# Fitting an antibody to the PRC barrel of RimM

A glycine, whose lack of a side chain leaves its backbone open to a partner, sits in a loop at the heart of this binding site. The target was the PRC barrel domain of ribosome maturation factor RimM from Nitrosomonas europaea, and the binder was an antibody Fv. All structures and outcomes here were computed, and none was tested by experiment.

Target sequence: EDGYYWTDLIGISVVNMQGEPLGTVAGLFETGANDVLRVRLSGSSKDELIPFVDQVIRQVDLESRQITVDWELGY

Starting antibody: VH: EVQLVQSGAEVKKPGESLKISCKGSGYTPELIEDGWVRQMPGKGLEWMGIINYYFGTTRYSPSFQGQVTISADKSITTAYLQWSSLKASDTAMYYCARLDEGNNFKYWGQGTLVTVSS VL: DIVMTQTPLSSPVTLGQPASISCRSSQSLLDRRGRTRLSWLQQRPGQPPRLLIYDASNRASGVPDRFSGSGAGTDFTLKISRVEAEDVGVYYCMQSRDKVRTFGGGTKVEIK

HC and LC mark the antibody's heavy and light chains, each numbered sequentially; residues without a chain label belong to the target. Each trial modified the best design so far, called the parent sequence.

At the start, HC E33 and HC R59 hydrogen-bonded to the target loop around G32, and LC K99 paired with D35. HC F55 lay on a hydrophobic patch formed by V36, L49, I50 and P51.

## The glycine loop

Trial 1 changed HC L to Y at position 31, E to G at 33, N to L at 52 and L to V at 99. It was predicted to impair binding severely. HC L31 had rested on F29 and L49, while HC E33 had hydrogen-bonded to T31 and the backbone of G32 and A33. Glycine cannot replace those side-chain bonds, but without a reliable model of the complex the cause remained uncertain.

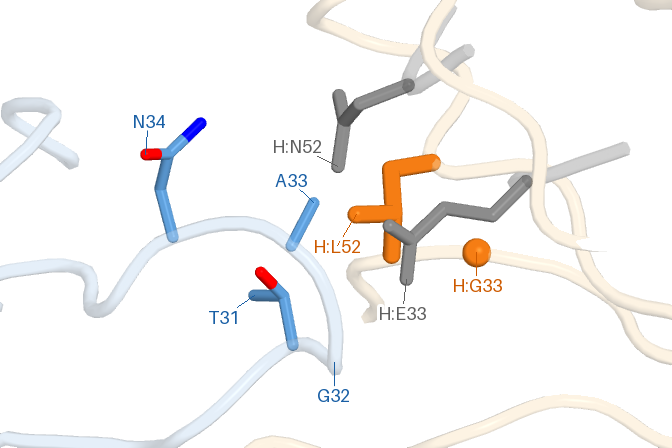
HC N to L at 52 and E to G at 33 near target T31 to N34, with old side chains gray, new ones orange and target residues blue. Only one of the repeated predictions is pictured each time, with dashes for its possible hydrogen bonds; some don't hold up in repeat predictions, and the text doesn't count them.

Trial 2, HC E to D at position 33 and N to T at 103, was predicted to improve binding. The shorter HC D33 kept the backbone hydrogen bonds but gave up the one to T31. HC T103 hydrogen-bonded to E30, where asparagine had only grazed the loop. LC R35 and LC K99 also gained salt bridges to E30, and LC R101 bonded to the G32 backbone, suggesting a better-seated loop. Both substitutions were carried forward.

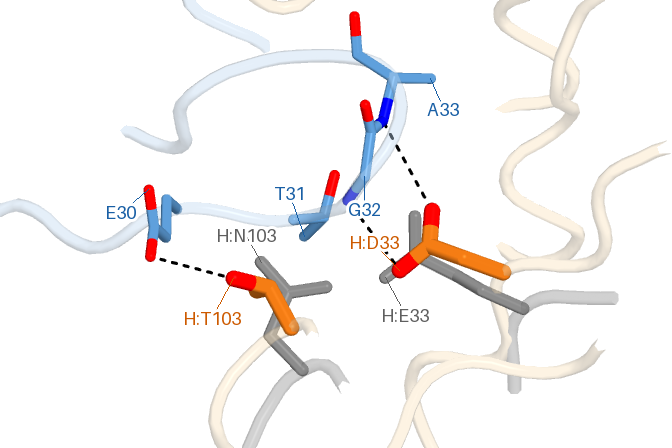
HC E to D at 33 and N to T at 103 beside target E30 to A33.

## The N-terminal segment and the hydrophobic patch

Trial 3 combined HC T to V at position 58, R to Y at 59 and L to R at 99 with LC R to H at 32. The variant was a far poorer predicted binder and could not be placed reliably. LC R32 had paired with D2 and leaned on W6, and HC R59 had bonded to the A33 backbone. Mostly uncharged histidine may have suited D2 poorly.

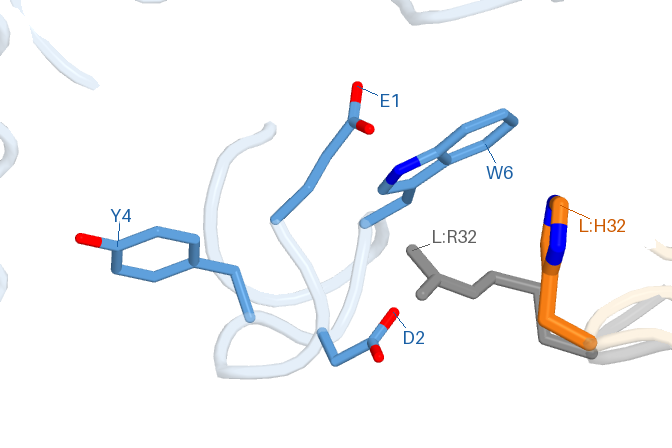
LC R to H at 32, overlaid on the parent's pose, near target D2 and W6.

In trial 4, HC D to K at position 33 and F to I at 55, with LC R to N at both 32 and 35, were expected to hurt greatly. No dependable complex emerged. The substitutions reversed a charge facing the loop backbone, took the ring off the hydrophobic patch and removed partners of D2 and E30. Any of these could have mattered.

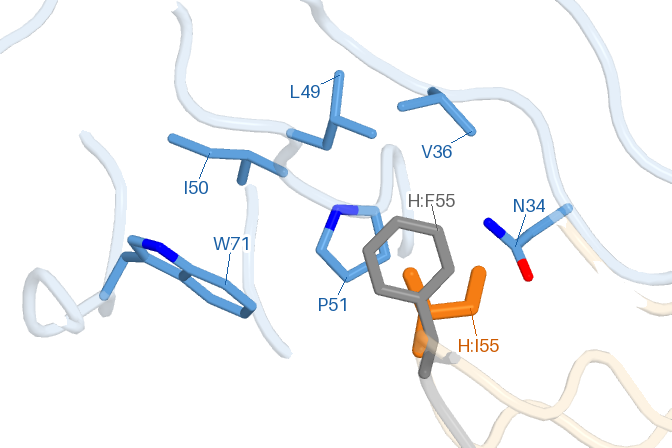
HC F to I at 55, overlaid on the parent's pose, near target V36, L49 and P51.

## The loop and its acidic flanks

Trial 5 changed HC L to V at position 31, Y to L at 54 and T to R at 103, plus LC K to L at 99. It was predicted to diminish binding sharply. LC K99 had bridged E30 and D35 and bonded to the T31 backbone, whereas leucine merely touched A33. HC D33 and HC R59 also lost their bonds to A33, so the lysine may have helped to position the whole loop.

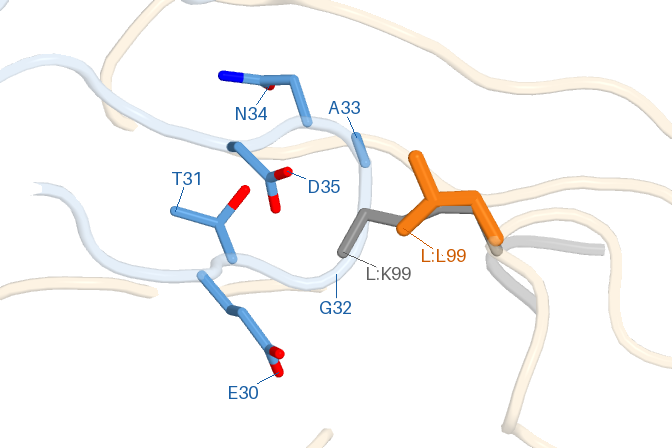
LC K to L at 99 beside target E30 to D35.

Trial 6, HC L to I at position 31, R to T at 59 and T to I at 103, left predicted binding about the same, and the parent sequence stayed. HC T59 preserved the bond to the A33 backbone, and both isoleucines added packing against T31. HC position 103 lost its hydrogen bond to E30, which was apparently dispensable or offset by the new contacts.

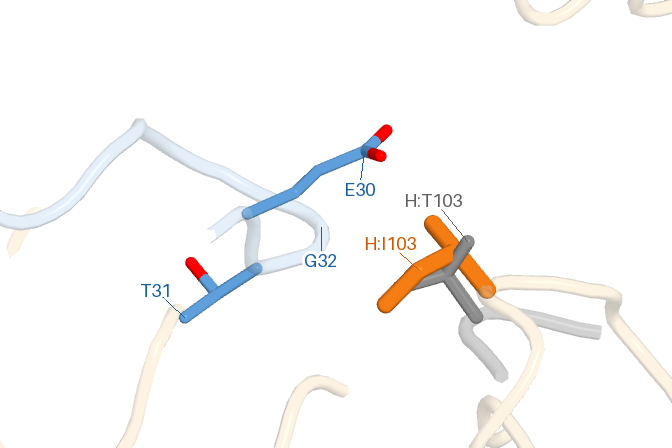
HC T to I at 103 near target E30, T31 and G32.

With HC D to L at position 33 and LC R to H at 33, R to K at 35 and R to S at 101, trial 7 was predicted to bind far worse. Its placement was unresolved. HC D33 and LC R101 had bonded to the loop backbone, while LC R33 and LC R35 had paired with E30. A leucine side chain cannot accept hydrogen bonds, one plausible contributor.

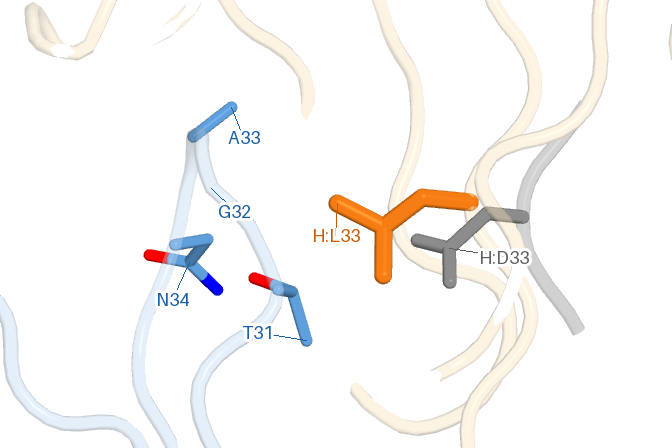
HC D to L at 33 near target T31 to N34.

Trial 8 paired HC Y to T at position 54 with LC R to Q at 37 and was expected to hurt badly. HC Y54 had only brushed L49, and threonine made no lasting contact. LC R37 had formed a salt bridge with E30, which glutamine scarcely reached, and HC T103 lost its bond there too. The missing charge seemed the likelier cause, though it was not tested alone.

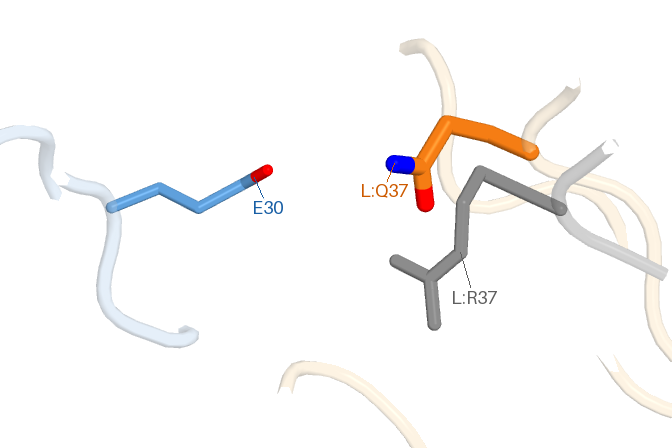
LC R to Q at 37 beside target E30.

## Contacts from HC CDR2 and the light chain

Trial 9, HC F to N at position 55 and LC R to Y at 32, gave a much poorer predicted binder with no trustworthy orientation. Small, polar asparagine probably could not replace the ring against V36, L49 and P51, and tyrosine lacked the charge that had paired with D2.

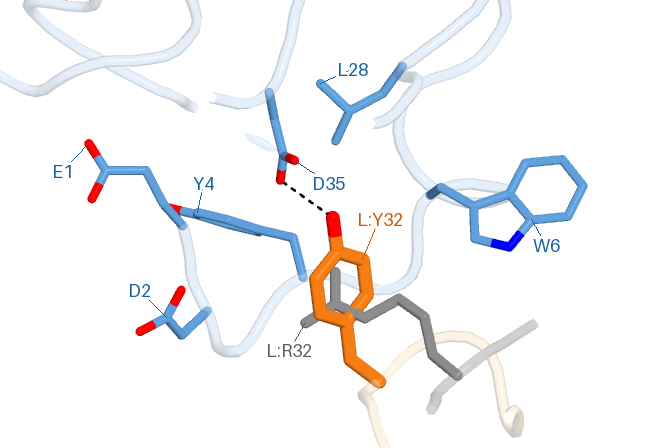
LC R to Y at 32 near target D2, Y4 and W6.

Trial 10 changed HC T to Y at position 57 and L to S at 99, with LC R to N at 37 and K to Y at 99. These were predicted to impair binding greatly, and the complex could not be modelled with confidence. HC T57 had hydrogen-bonded to N34, and both LC residues had paired with E30. Again, the acidic loop may have been left short of positive partners.

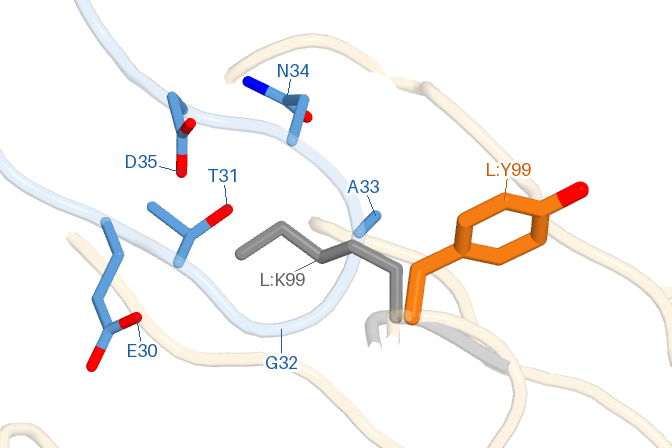
LC K to Y at 99, overlaid on the parent's pose, beside target E30 to D35.

In trial 11, HC D to E at position 33 and T to V at 58, with LC R to K at 32 and R to I at 101, were predicted to diminish binding steeply. HC E33 kept the backbone bonds and regained the one to T31. Neither new LC residue held the target, however, and LC K99 lost its bonds to E30 and T31. This pointed tentatively to the LC substitutions.

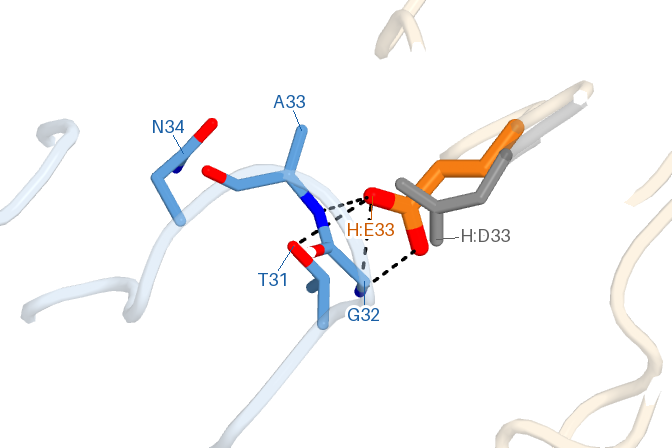
HC D to E at 33 near target T31 to N34.

## Around target E30, T31 and R38

Trial 12 changed HC N to L at position 52 and T to L at 103, plus LC D to R at 31, and was predicted to boost binding. Both leucines packed against T31, whose methyl group offers a nonpolar surface; HC N52 had hardly reached it, and HC T103 had engaged E30. LC R31 formed salt bridges with D2 and E30, where aspartate had made no stable contact. HC E30 also gained a salt bridge to R38, although some packing on F29, N34 and W6 disappeared. All three substitutions entered the parent sequence, their separate contributions unknown.

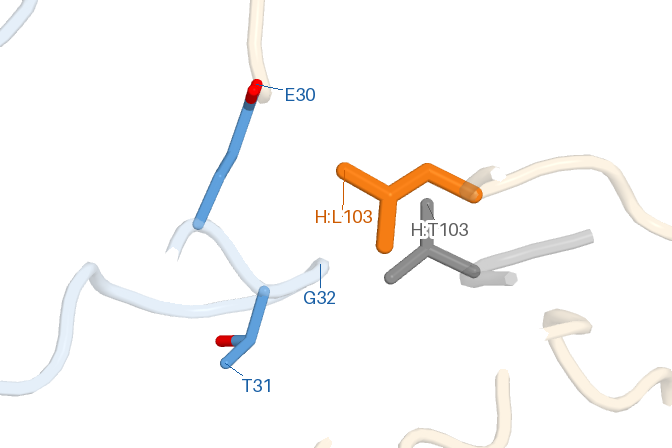
HC T to L at 103 near target E30, T31 and G32.

Trial 13, with HC E to I at position 30, L to N at both 52 and 103, and LC R to D at 31, was predicted to bind worse. The leucine packing on T31 vanished, as did the salt bridges from HC position 30 and LC position 31. HC N103 hydrogen-bonded to E30, which apparently did not compensate.

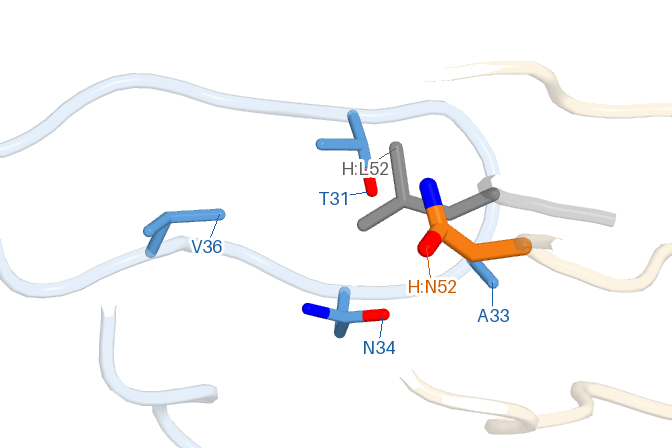
HC L to N at 52 near target T31, A33, N34 and V36.

Trial 14, HC E to L at position 30 and D to E at 33, was expected neither to help nor to hurt, and was not kept. The R38 salt bridge disappeared, along with the one between LC K99 and E30, while HC E33 added a hydrogen bond to T31. Either acid seemed acceptable at HC position 33, though gains and losses may have cancelled.

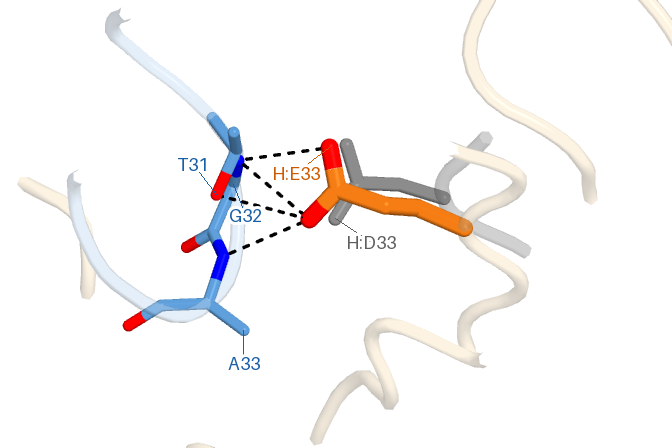
HC D to E at 33 near target T31, G32 and A33.

## Between the loop and the strands

In trial 15, HC L to T at position 52 and F to V at 55 were predicted to impair binding heavily. HC T52 added hydrogen bonds to T31 and A33, but HC D33 lost its own to A33. Valine still touched V36, L49 and P51 but fell short of I50 and W71. The new polar contacts probably could not repay the lost coverage.

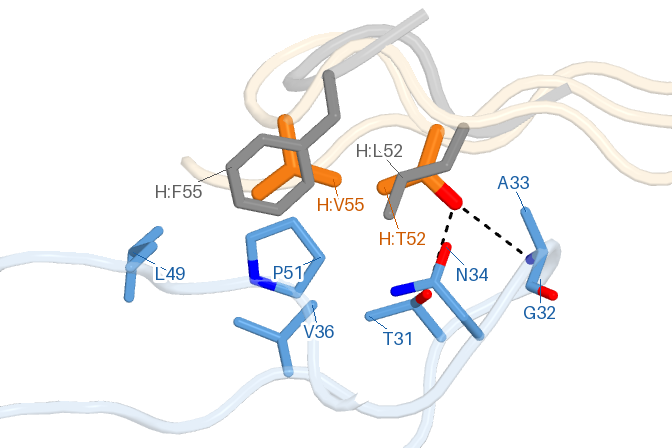
HC F to V at 55 and L to T at 52 near target T31, A33, V36, L49 and P51.

Trial 16 combined HC L to Y at position 52 with LC R to N at 32 and R to K at 97, giving a far poorer predicted binder. Tyrosine reached V36 as well as T31, but HC D33 lost its A33 bond and HC E30 its R38 bridge. LC position 32 traded a bond to the G3 backbone for contact with E1, and D2 lost its bridges to LC positions 31 and 97. The bulky ring may have shifted the interface, or the LC substitutions may have loosened it.

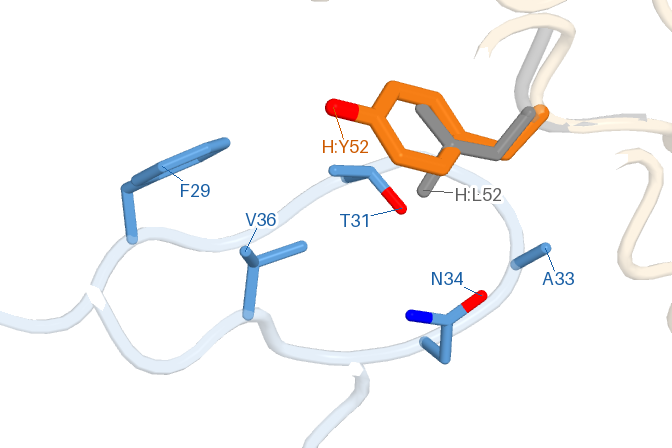
HC L to Y at 52 near target F29, T31 and V36.

## Behind the contact surface

Trial 17 changed HC I to Q at position 32 and K to A at 106, with LC S to G at 96 and V to S at 100. It was predicted to improve binding, and all four were kept. None of these positions steadily touched the target before or after, while LC K99 lost its packing on A33 and LC R101 its bond to G32. The contacts did not explain the gain.

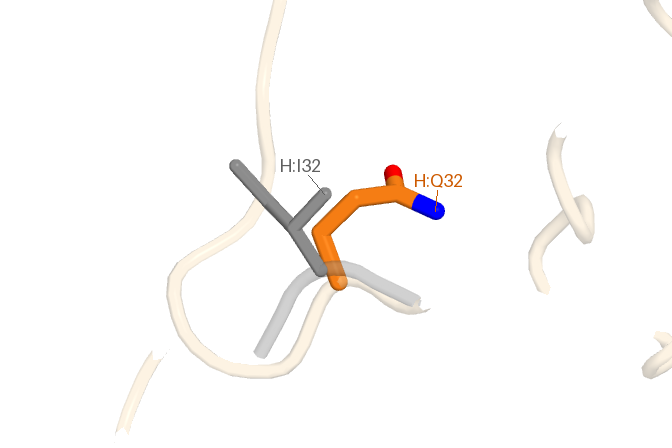
HC I to Q at 32, with no target residue close enough to draw.

## What the target wants from a binder

The best design, carrying the substitutions of trials 2, 12 and 17, had a confidently modelled interface and was predicted to bind far better than the start.

Final antibody: VH: EVQLVQSGAEVKKPGESLKISCKGSGYTPELQDDGWVRQMPGKGLEWMGIILYYFGTTRYSPSFQGQVTISADKSITTAYLQWSSLKASDTAMYYCARLDEGLNFAYWGQGTLVTVSS VL: DIVMTQTPLSSPVTLGQPASISCRSSQSLLRRRGRTRLSWLQQRPGQPPRLLIYDASNRASGVPDRFSGSGAGTDFTLKISRVEAEDVGVYYCMQGRDKSRTFGGGTKVEIK

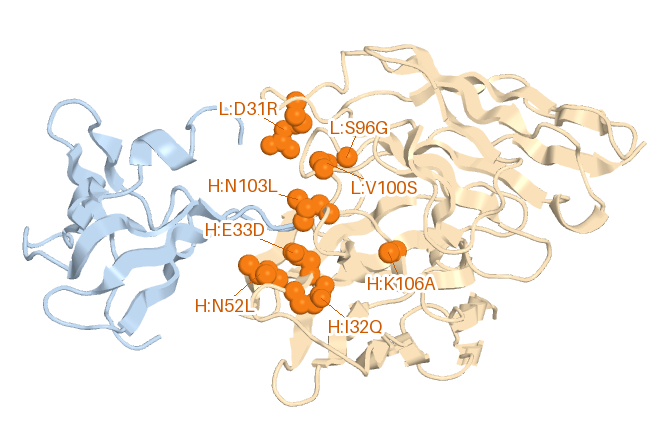
The final complex, with the target pale blue, the binder pale orange and side chains that differ from the start as orange spheres.

At the glycine loop, the predictions favored an acid at HC position 33 to accept hydrogen bonds from the G32 and A33 backbone, supported by a hydrogen-bonding side chain at HC 59. They favored leucines at HC 52 and 103 around T31, and the broad ring of HC F55 over V36, L49, I50, P51 and W71. The acidic D2, E30 and D35 were best met by positive LC side chains, notably LC R31 and LC K99.

The predictions argued against glycine, leucine or lysine at HC 33, a smaller side chain at HC 55, and replacing LC R32, LC R37, LC K99 or LC R101. Because every trial combined substitutions, these preferences were inferred from patterns across variants, and none was established for one position alone.